# Side-chain edits in a minibinder for dynein light chain roadblock-type 2

Target, dynein light chain roadblock-type 2: MEGIPIRTTFDNSTTVQYAGLLQQLTMKARSTVRDIDPRNDLTFLRIRSKKHEIMVAPENEYLLIVIQKPCE

Starting binder, 89 residues: SNLVLLFTIEQYSKNGDGVLRFEIYVDEDGNEYVRVVYEDPDGQVKEFIKQLQEIMKIKDVEEMLKKLDELFEKFGVKVEDMFLVRVKQ

Predicted starting complex, target first:
Amino acid sequence: MEGIPIRTTFDNSTTVQYAGLLQQLTMKARSTVRDIDPRNDLTFLRIRSKKHEIMVAPENEYLLIVIQKPCE
Amino acid sequence: SNLVLLFTIEQYSKNGDGVLRFEIYVDEDGNEYVRVVYEDPDGQVKEFIKQLQEIMKIKDVEEMLKKLDELFEKFGVKVEDMFLVRVKQ
């Protein structure tokens, strides 16, 4: 797993852990979309909780991962 | 009700016709439940995703990051943390 933090308050080990977990989740989501329709593909994944919202955007060989506070 | 929503996972796809949402609940005994919902995506979210995809195609990383900041401000995304992860086959 190769990840480049752009803007983060996490230390390096925490960043690698989150990137790895989110990549695994993204791979599962991509498989689900393609199993329903093989001509389709995942474009965006959003994980929402009370405290945080995580957005994952796959494009080419990259995943962009953004963590934000939920809107009120 | 005795069910508490813990989190949701929303999957958006290229064909753009719907979002597949998984809602994860827990009851008082700690049992976990998943509700699966298929619904039309919000037009604002669709536009955000479209613009995000265009920005991520920009080859110059510095230019791409500047455009991402502009997009996030435009759509009210308050970024706490951001990573770019290279995915190997």

The binder's first strand paired with the target's strand at Thr43–Arg48, and its fourth strand ran between the target's N-terminal segment and Leu63–Ile67. The binder's two helices covered a sheet surface that included the target's Phe44, Ala57, Leu64 and Val66. All structures and effects on binding described here came from prediction, not from experiment. Each mutant was made from the running best and compared with it, and edited positions always belong to the binder.

## The strands and the first helix

Thr8→Ser left predicted binding about the same. This first-strand position held the target's Arg48 through a backbone hydrogen bond, which serine made just as threonine had.

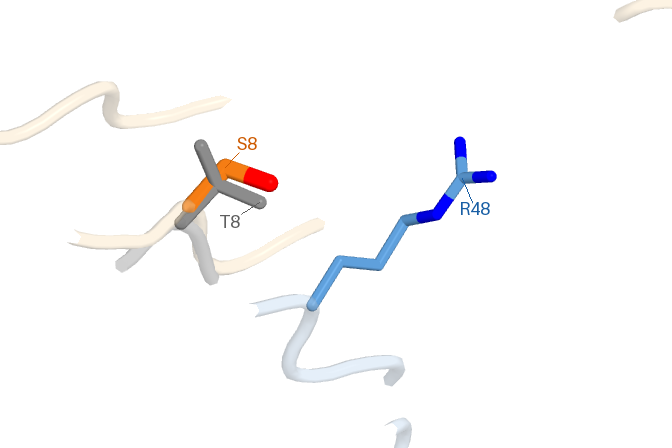
Thr8→Ser beside the target's Arg48, with the old side chain in gray, the new one in orange and target residues in blue. These views use one predicted model apiece and draw its polar contacts as dashes; the description keeps to bonds found in a majority of the models.

Val79→Tyr, in the loop before the fourth strand, also made little predicted difference. Tyrosine kept valine's contact with the target's Val66 and added a hydrogen bond to its Arg7, while the binder's Lys88 lost a salt bridge to the target's Glu2.

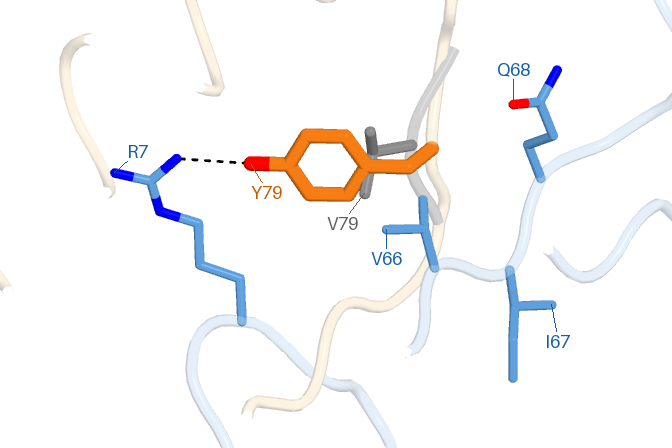
Val79→Tyr with the target's Arg7, Val66, Ile67 and Gln68.

The Ile49→Lys mutant was predicted to bind worse. Isoleucine in the first helix had rested against the target's Phe44, whereas lysine only grazed that ring and Thr43. A flexible, charged side chain was probably a poor cover for this aromatic surface. The starting design remained the running best.

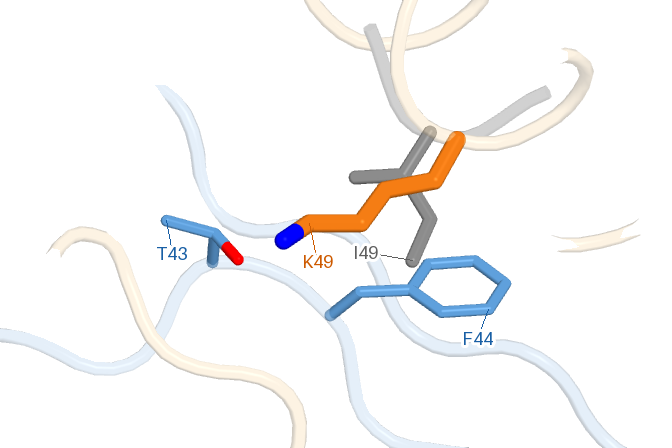
Ile49→Lys near the target's Thr43 and Phe44.

## The fourth strand beside the target's N-terminal segment

With Met82→Gln, the binder was predicted to bind better. Methionine had packed against the target's Ile6, Leu64 and Val66, with its backbone paired to Ile6 and Arg7. Glutamine retained the Val66 contact, hydrogen-bonded to Arg7 and paired its backbone with the target's Thr9 instead. This suggested a shift in strand register, which may have mattered more than any one side-chain bond. The mutant became the running best.

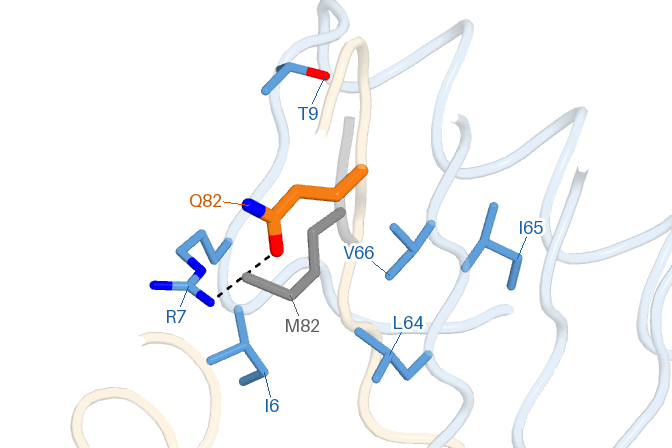
Met82→Gln among the target's Ile6, Arg7, Thr9, Leu64 and Val66.

The double mutant Gln82→Tyr, Arg86→Tyr was predicted to bind worse. Tyr82 kept the backbone pairing but lost the hydrogen bond to the target's Arg7, and Tyr86 replaced a salt bridge to the target's Glu61 with a hydrogen bond. The binder's Asp69 also gave up its salt bridge to Arg7, which passed to the binder's Glu62. Either edit could have been responsible.

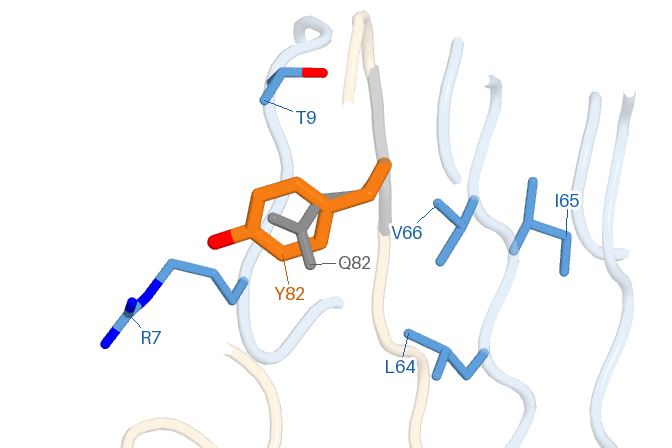
Gln82→Tyr with the target's Arg7, Thr9 and Val66.

Gln82→Trp alone was predicted to bind about as well as the running best. Tryptophan lay against the target's Arg7, Thr9 and Val66 and preserved the backbone pairing. Glutamine's hydrogen bond thus appeared dispensable, hinting that the preceding loss involved position 86, although tyrosine was never tried alone at either position.

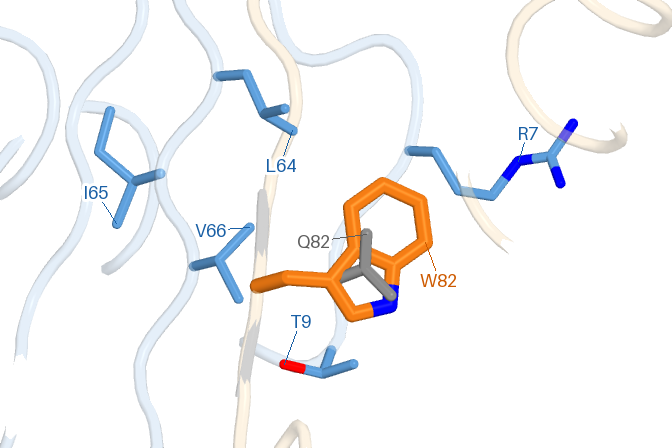
Gln82→Trp against the target's Arg7, Thr9 and Val66.

## Side chains along the paired strands

Gln11→Leu and Phe83→Ile together gave a mutant predicted to bind better. In the first strand, glutamine had touched the target's Ala29 and Leu45, while leucine met Ala29, Thr32, Val33 and Leu42, a largely nonpolar patch that plausibly suited it. Ile83 kept the target's Phe10, Thr15 and Ile65 but no longer reached Thr8, Tyr18 or Ala19. Neither edit could be credited separately, and both were carried forward in the new running best.

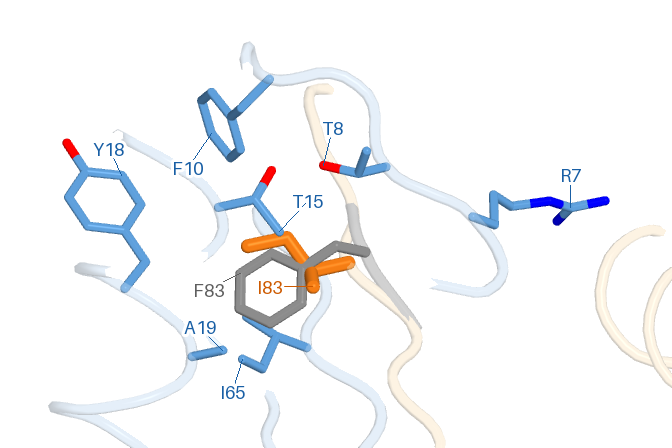
Phe83→Ile with the target's Thr8, Phe10, Thr15, Tyr18, Ala19 and Ile65.

Asp81→Glu brought no clear change in predicted binding. The longer acid still hydrogen-bonded to the target's Thr9, touched Phe10 and paired with Ile67, much as aspartate had.

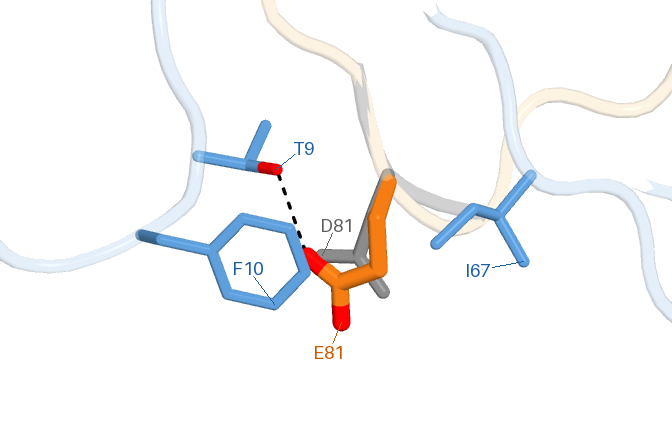
Asp81→Glu beside the target's Thr9, Phe10 and Ile67.

Combining Val85→Glu with Val87→Thr left the prediction essentially level. Glu85 gave up valine's packing on the target's Leu63 and lay along Gly3, Ile4 and Pro5. Thr87 picked up Leu63 and added a hydrogen bond to the backbone of the target's Glu61, so the changes may have offset each other.

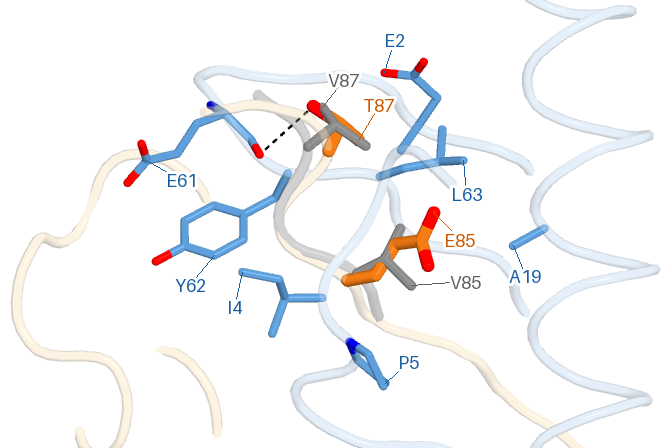
Val85→Glu and Val87→Thr near the target's Ile4, Pro5, Glu61 and Leu63.

The Gln82→Phe mutant was predicted to bind neither better nor worse. Phenylalanine traded the hydrogen bond to the target's Arg7 for added packing on Leu64. As with tryptophan, the backbone pairing with the target's Thr9 survived.

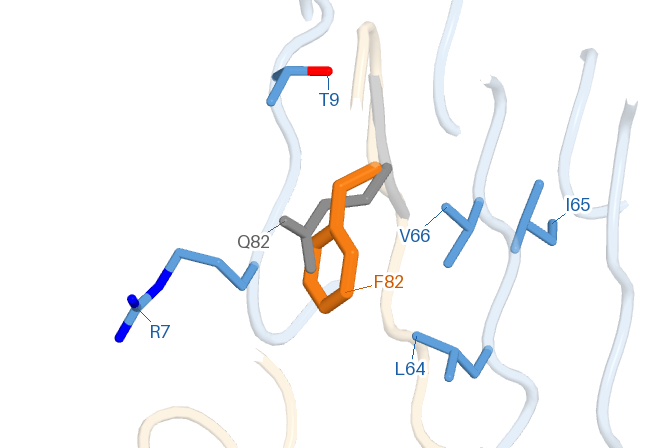
Gln82→Phe with the target's Arg7, Thr9, Leu64 and Val66.

Glu80→Leu had little effect on predicted binding. Both residues paired with the backbone of the target's Ile67. Leucine also leaned on the target's Gln68 and Lys69, polar neighbours that perhaps offered little hydrophobic surface to bury.

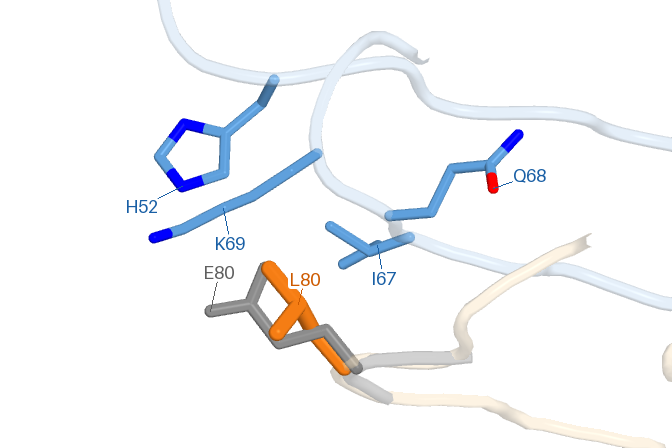
Glu80→Leu near the target's His52, Ile67, Gln68 and Lys69.

## The helices over the target's sheet

The mutant carrying Leu52→Tyr and Gln82→Lys was predicted to bind far worse. Leucine in the first helix had bridged the target's Phe44, Ala57 and Leu64, but tyrosine touched only Ala57. Lys82 kept its backbone pairing yet lost the side-chain contacts with the target's Arg7 and Val66. A poorly fitting ring and a positive charge near Arg7 were both plausible causes, and this mutant could not distinguish them.

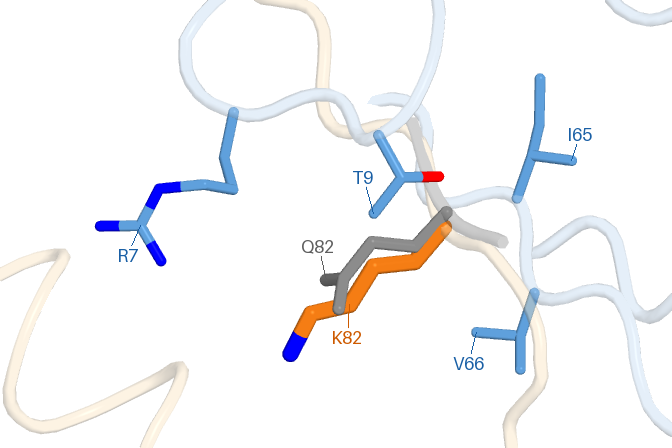
Gln82→Lys with the target's Arg7, Thr9, Ile65 and Val66.

Met56→Asp with Leu68→Val was predicted to bind worse. Methionine had spread across the target's Ala57, Glu59, Tyr62 and Leu64. Aspartate made hydrogen bonds to the target's backbone from Asn60 to Tyr62, but abandoned the nonpolar packing and placed a negative charge near Glu59. In the second helix, Val68 lost leucine's faint contact with the target's Leu64. The contacts pointed more toward position 56, without isolating it.

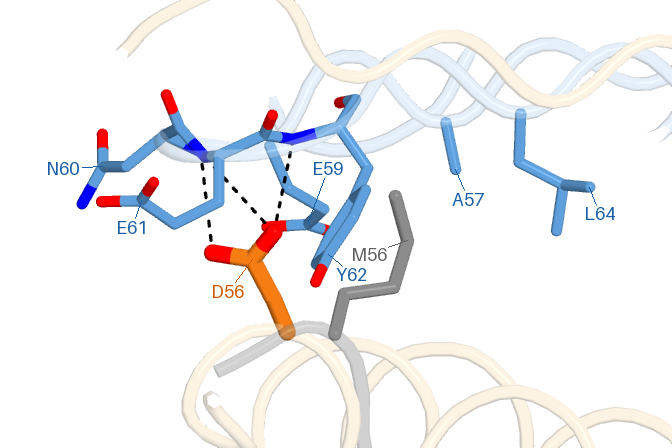
Met56→Asp among the target's Ala57, Glu59, Asn60, Glu61, Tyr62 and Leu64.

For Leu65→Glu, predicted binding held steady. This second-helix residue exchanged packing on the target's Ile6 for a salt bridge to its Arg7, apparently an even trade.

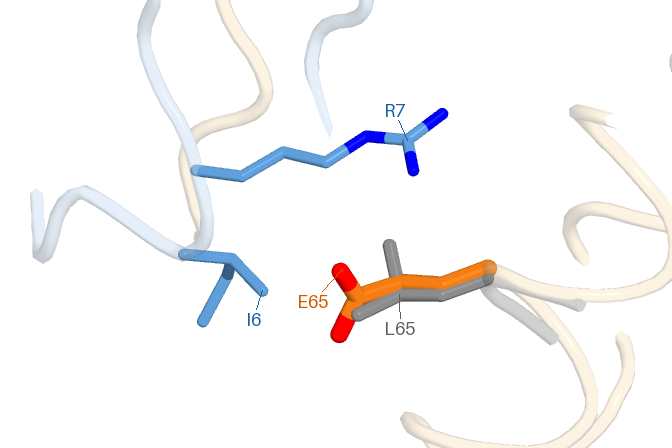
Leu65→Glu beside the target's Ile6 and Arg7.

Phe72→Leu was likewise predicted to bind about the same. The smaller residue lost phenylalanine's contact with the target's Val66, while the binder's Leu68 settled against the target's Leu64, possibly in compensation.

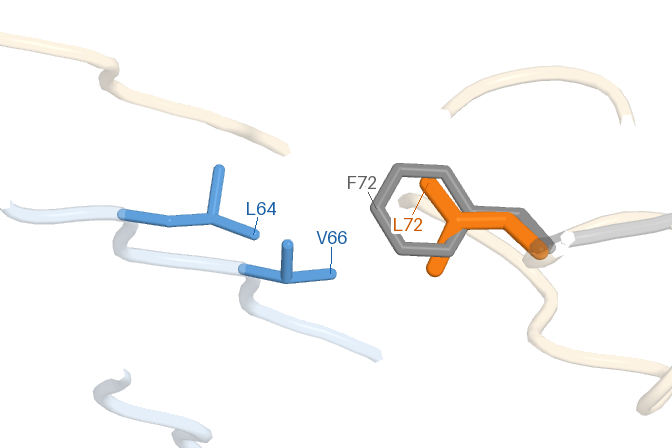
Phe72→Leu near the target's Leu64 and Val66.

## The margins of the paired strands

Ser13→Thr produced no appreciable predicted change. Serine, at the end of the first strand, had hydrogen-bonded to the target's Asn40. Threonine instead packed against that residue and the target's Val33, replacing a polar contact with nonpolar ones.

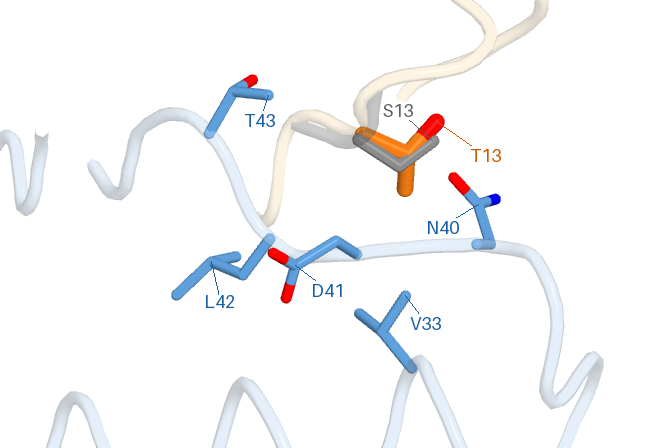
Ser13→Thr with the target's Val33, Asn40 and Leu42.

The Asp81→Gly, Val85→Leu mutant was predicted to bind on a par with the running best. Glycine kept only the backbone pairing with the target's Ile67, losing the contacts with Thr9 and Phe10. Leu85 left the target's Ile4 but retained Leu63 and reached Pro5, Ala19 and Gln23. A gain at one position could have masked a loss at the other.

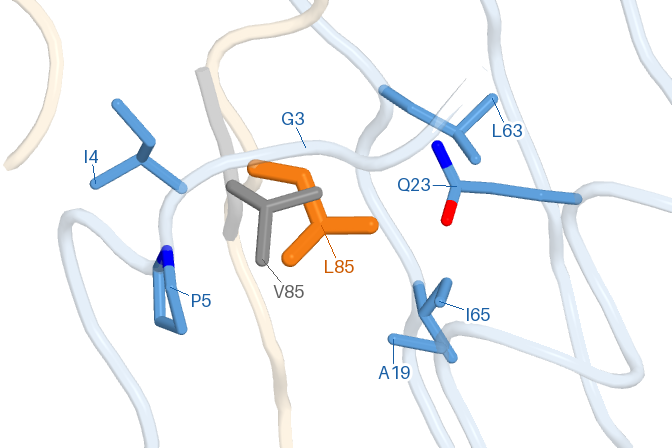
Val85→Leu among the target's Ile4, Pro5, Ala19, Gln23 and Leu63.

Lys57→Arg together with Gln82→Asn left predicted binding much as it was. Both edits conserved the chemistry: arginine maintained the first helix's salt bridge to the target's Glu59, and asparagine still hydrogen-bonded to the target's Arg7 and paired with Thr9.

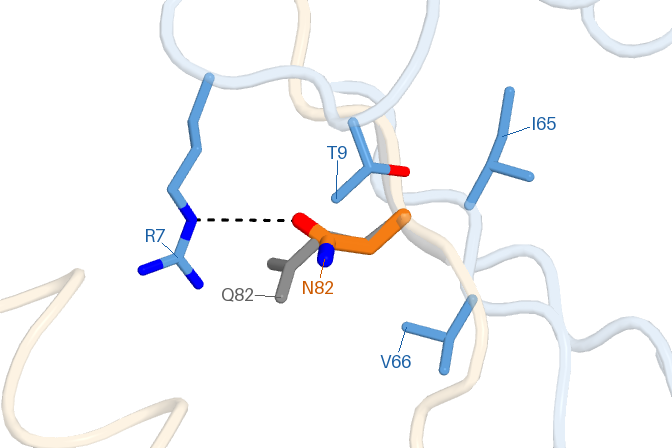
Gln82→Asn with the target's Arg7, Thr9 and Val66.

Phe7→Leu was predicted to be neutral for binding. The first-strand side chain moved its contact from the target's Ser49 to Ile47, with no apparent need for a ring.

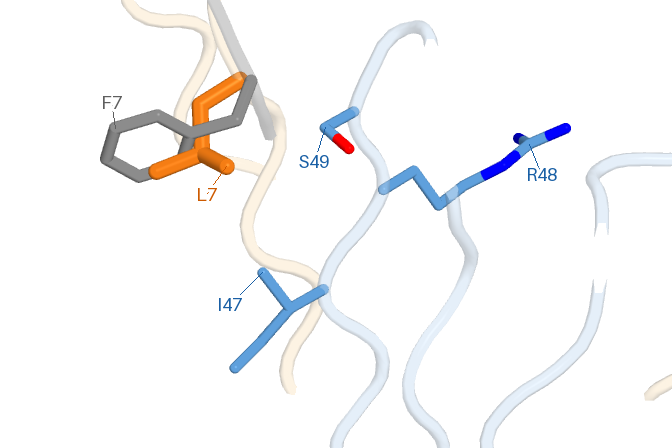
Phe7→Leu beside the target's Ile47, Arg48 and Ser49.

## The interface as a whole

The best design overall carried Gln11→Leu, Met82→Gln and Phe83→Ile. It was predicted to bind far better than the starting design, and its interface was modelled with confidence.

Final binder: SNLVLLFTIELYSKNGDGVLRFEIYVDEDGNEYVRVVYEDPDGQVKEFIKQLQEIMKIKDVEEMLKKLDELFEKFGVKVEDQILVRVKQ

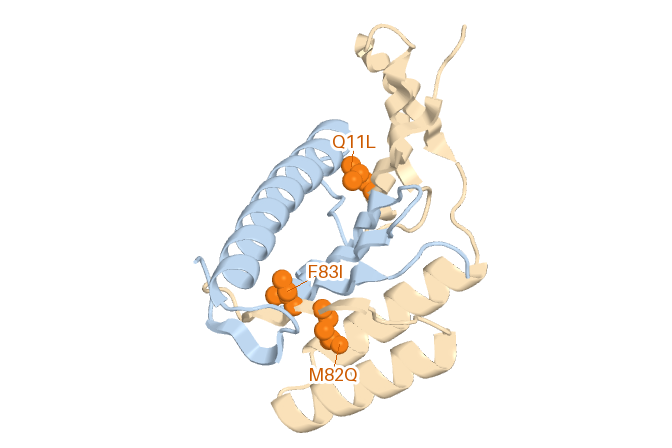
The whole final complex, with the target in pale blue, the binder in pale orange and the side chains that differ from the start as orange spheres.

The predictions favored a binder that paired its backbone with the target along both strands, at positions 8–14 and 80–87. Within that frame they favored glutamine over methionine at 82, with the backbone paired to the target's Thr9, and asparagine, phenylalanine and tryptophan served about equally well. Leucine at 11, facing the target's Ala29 and Val33, and isoleucine at 83, facing its Phe10 and Ile65, were favored as a pair.

Over the target's Phe44, Ala57 and Leu64, the predictions favored keeping the nonpolar Ile49, Leu52 and Met56 of the binder's first helix. Around this patch, the best design placed complementary charges: Lys57 by the target's Glu59, Asp69 by its Arg7 and Arg86 by its Glu61. Binder positions 7, 8, 13, 65, 72, 79, 80 and 81 tolerated the single edits tried. The clearest thing to avoid was lysine at 49. Tyrosine at 52 with lysine at 82, aspartate at 56 with valine at 68, and tyrosine at both 82 and 86 were also disfavored, though each was judged only as a combination.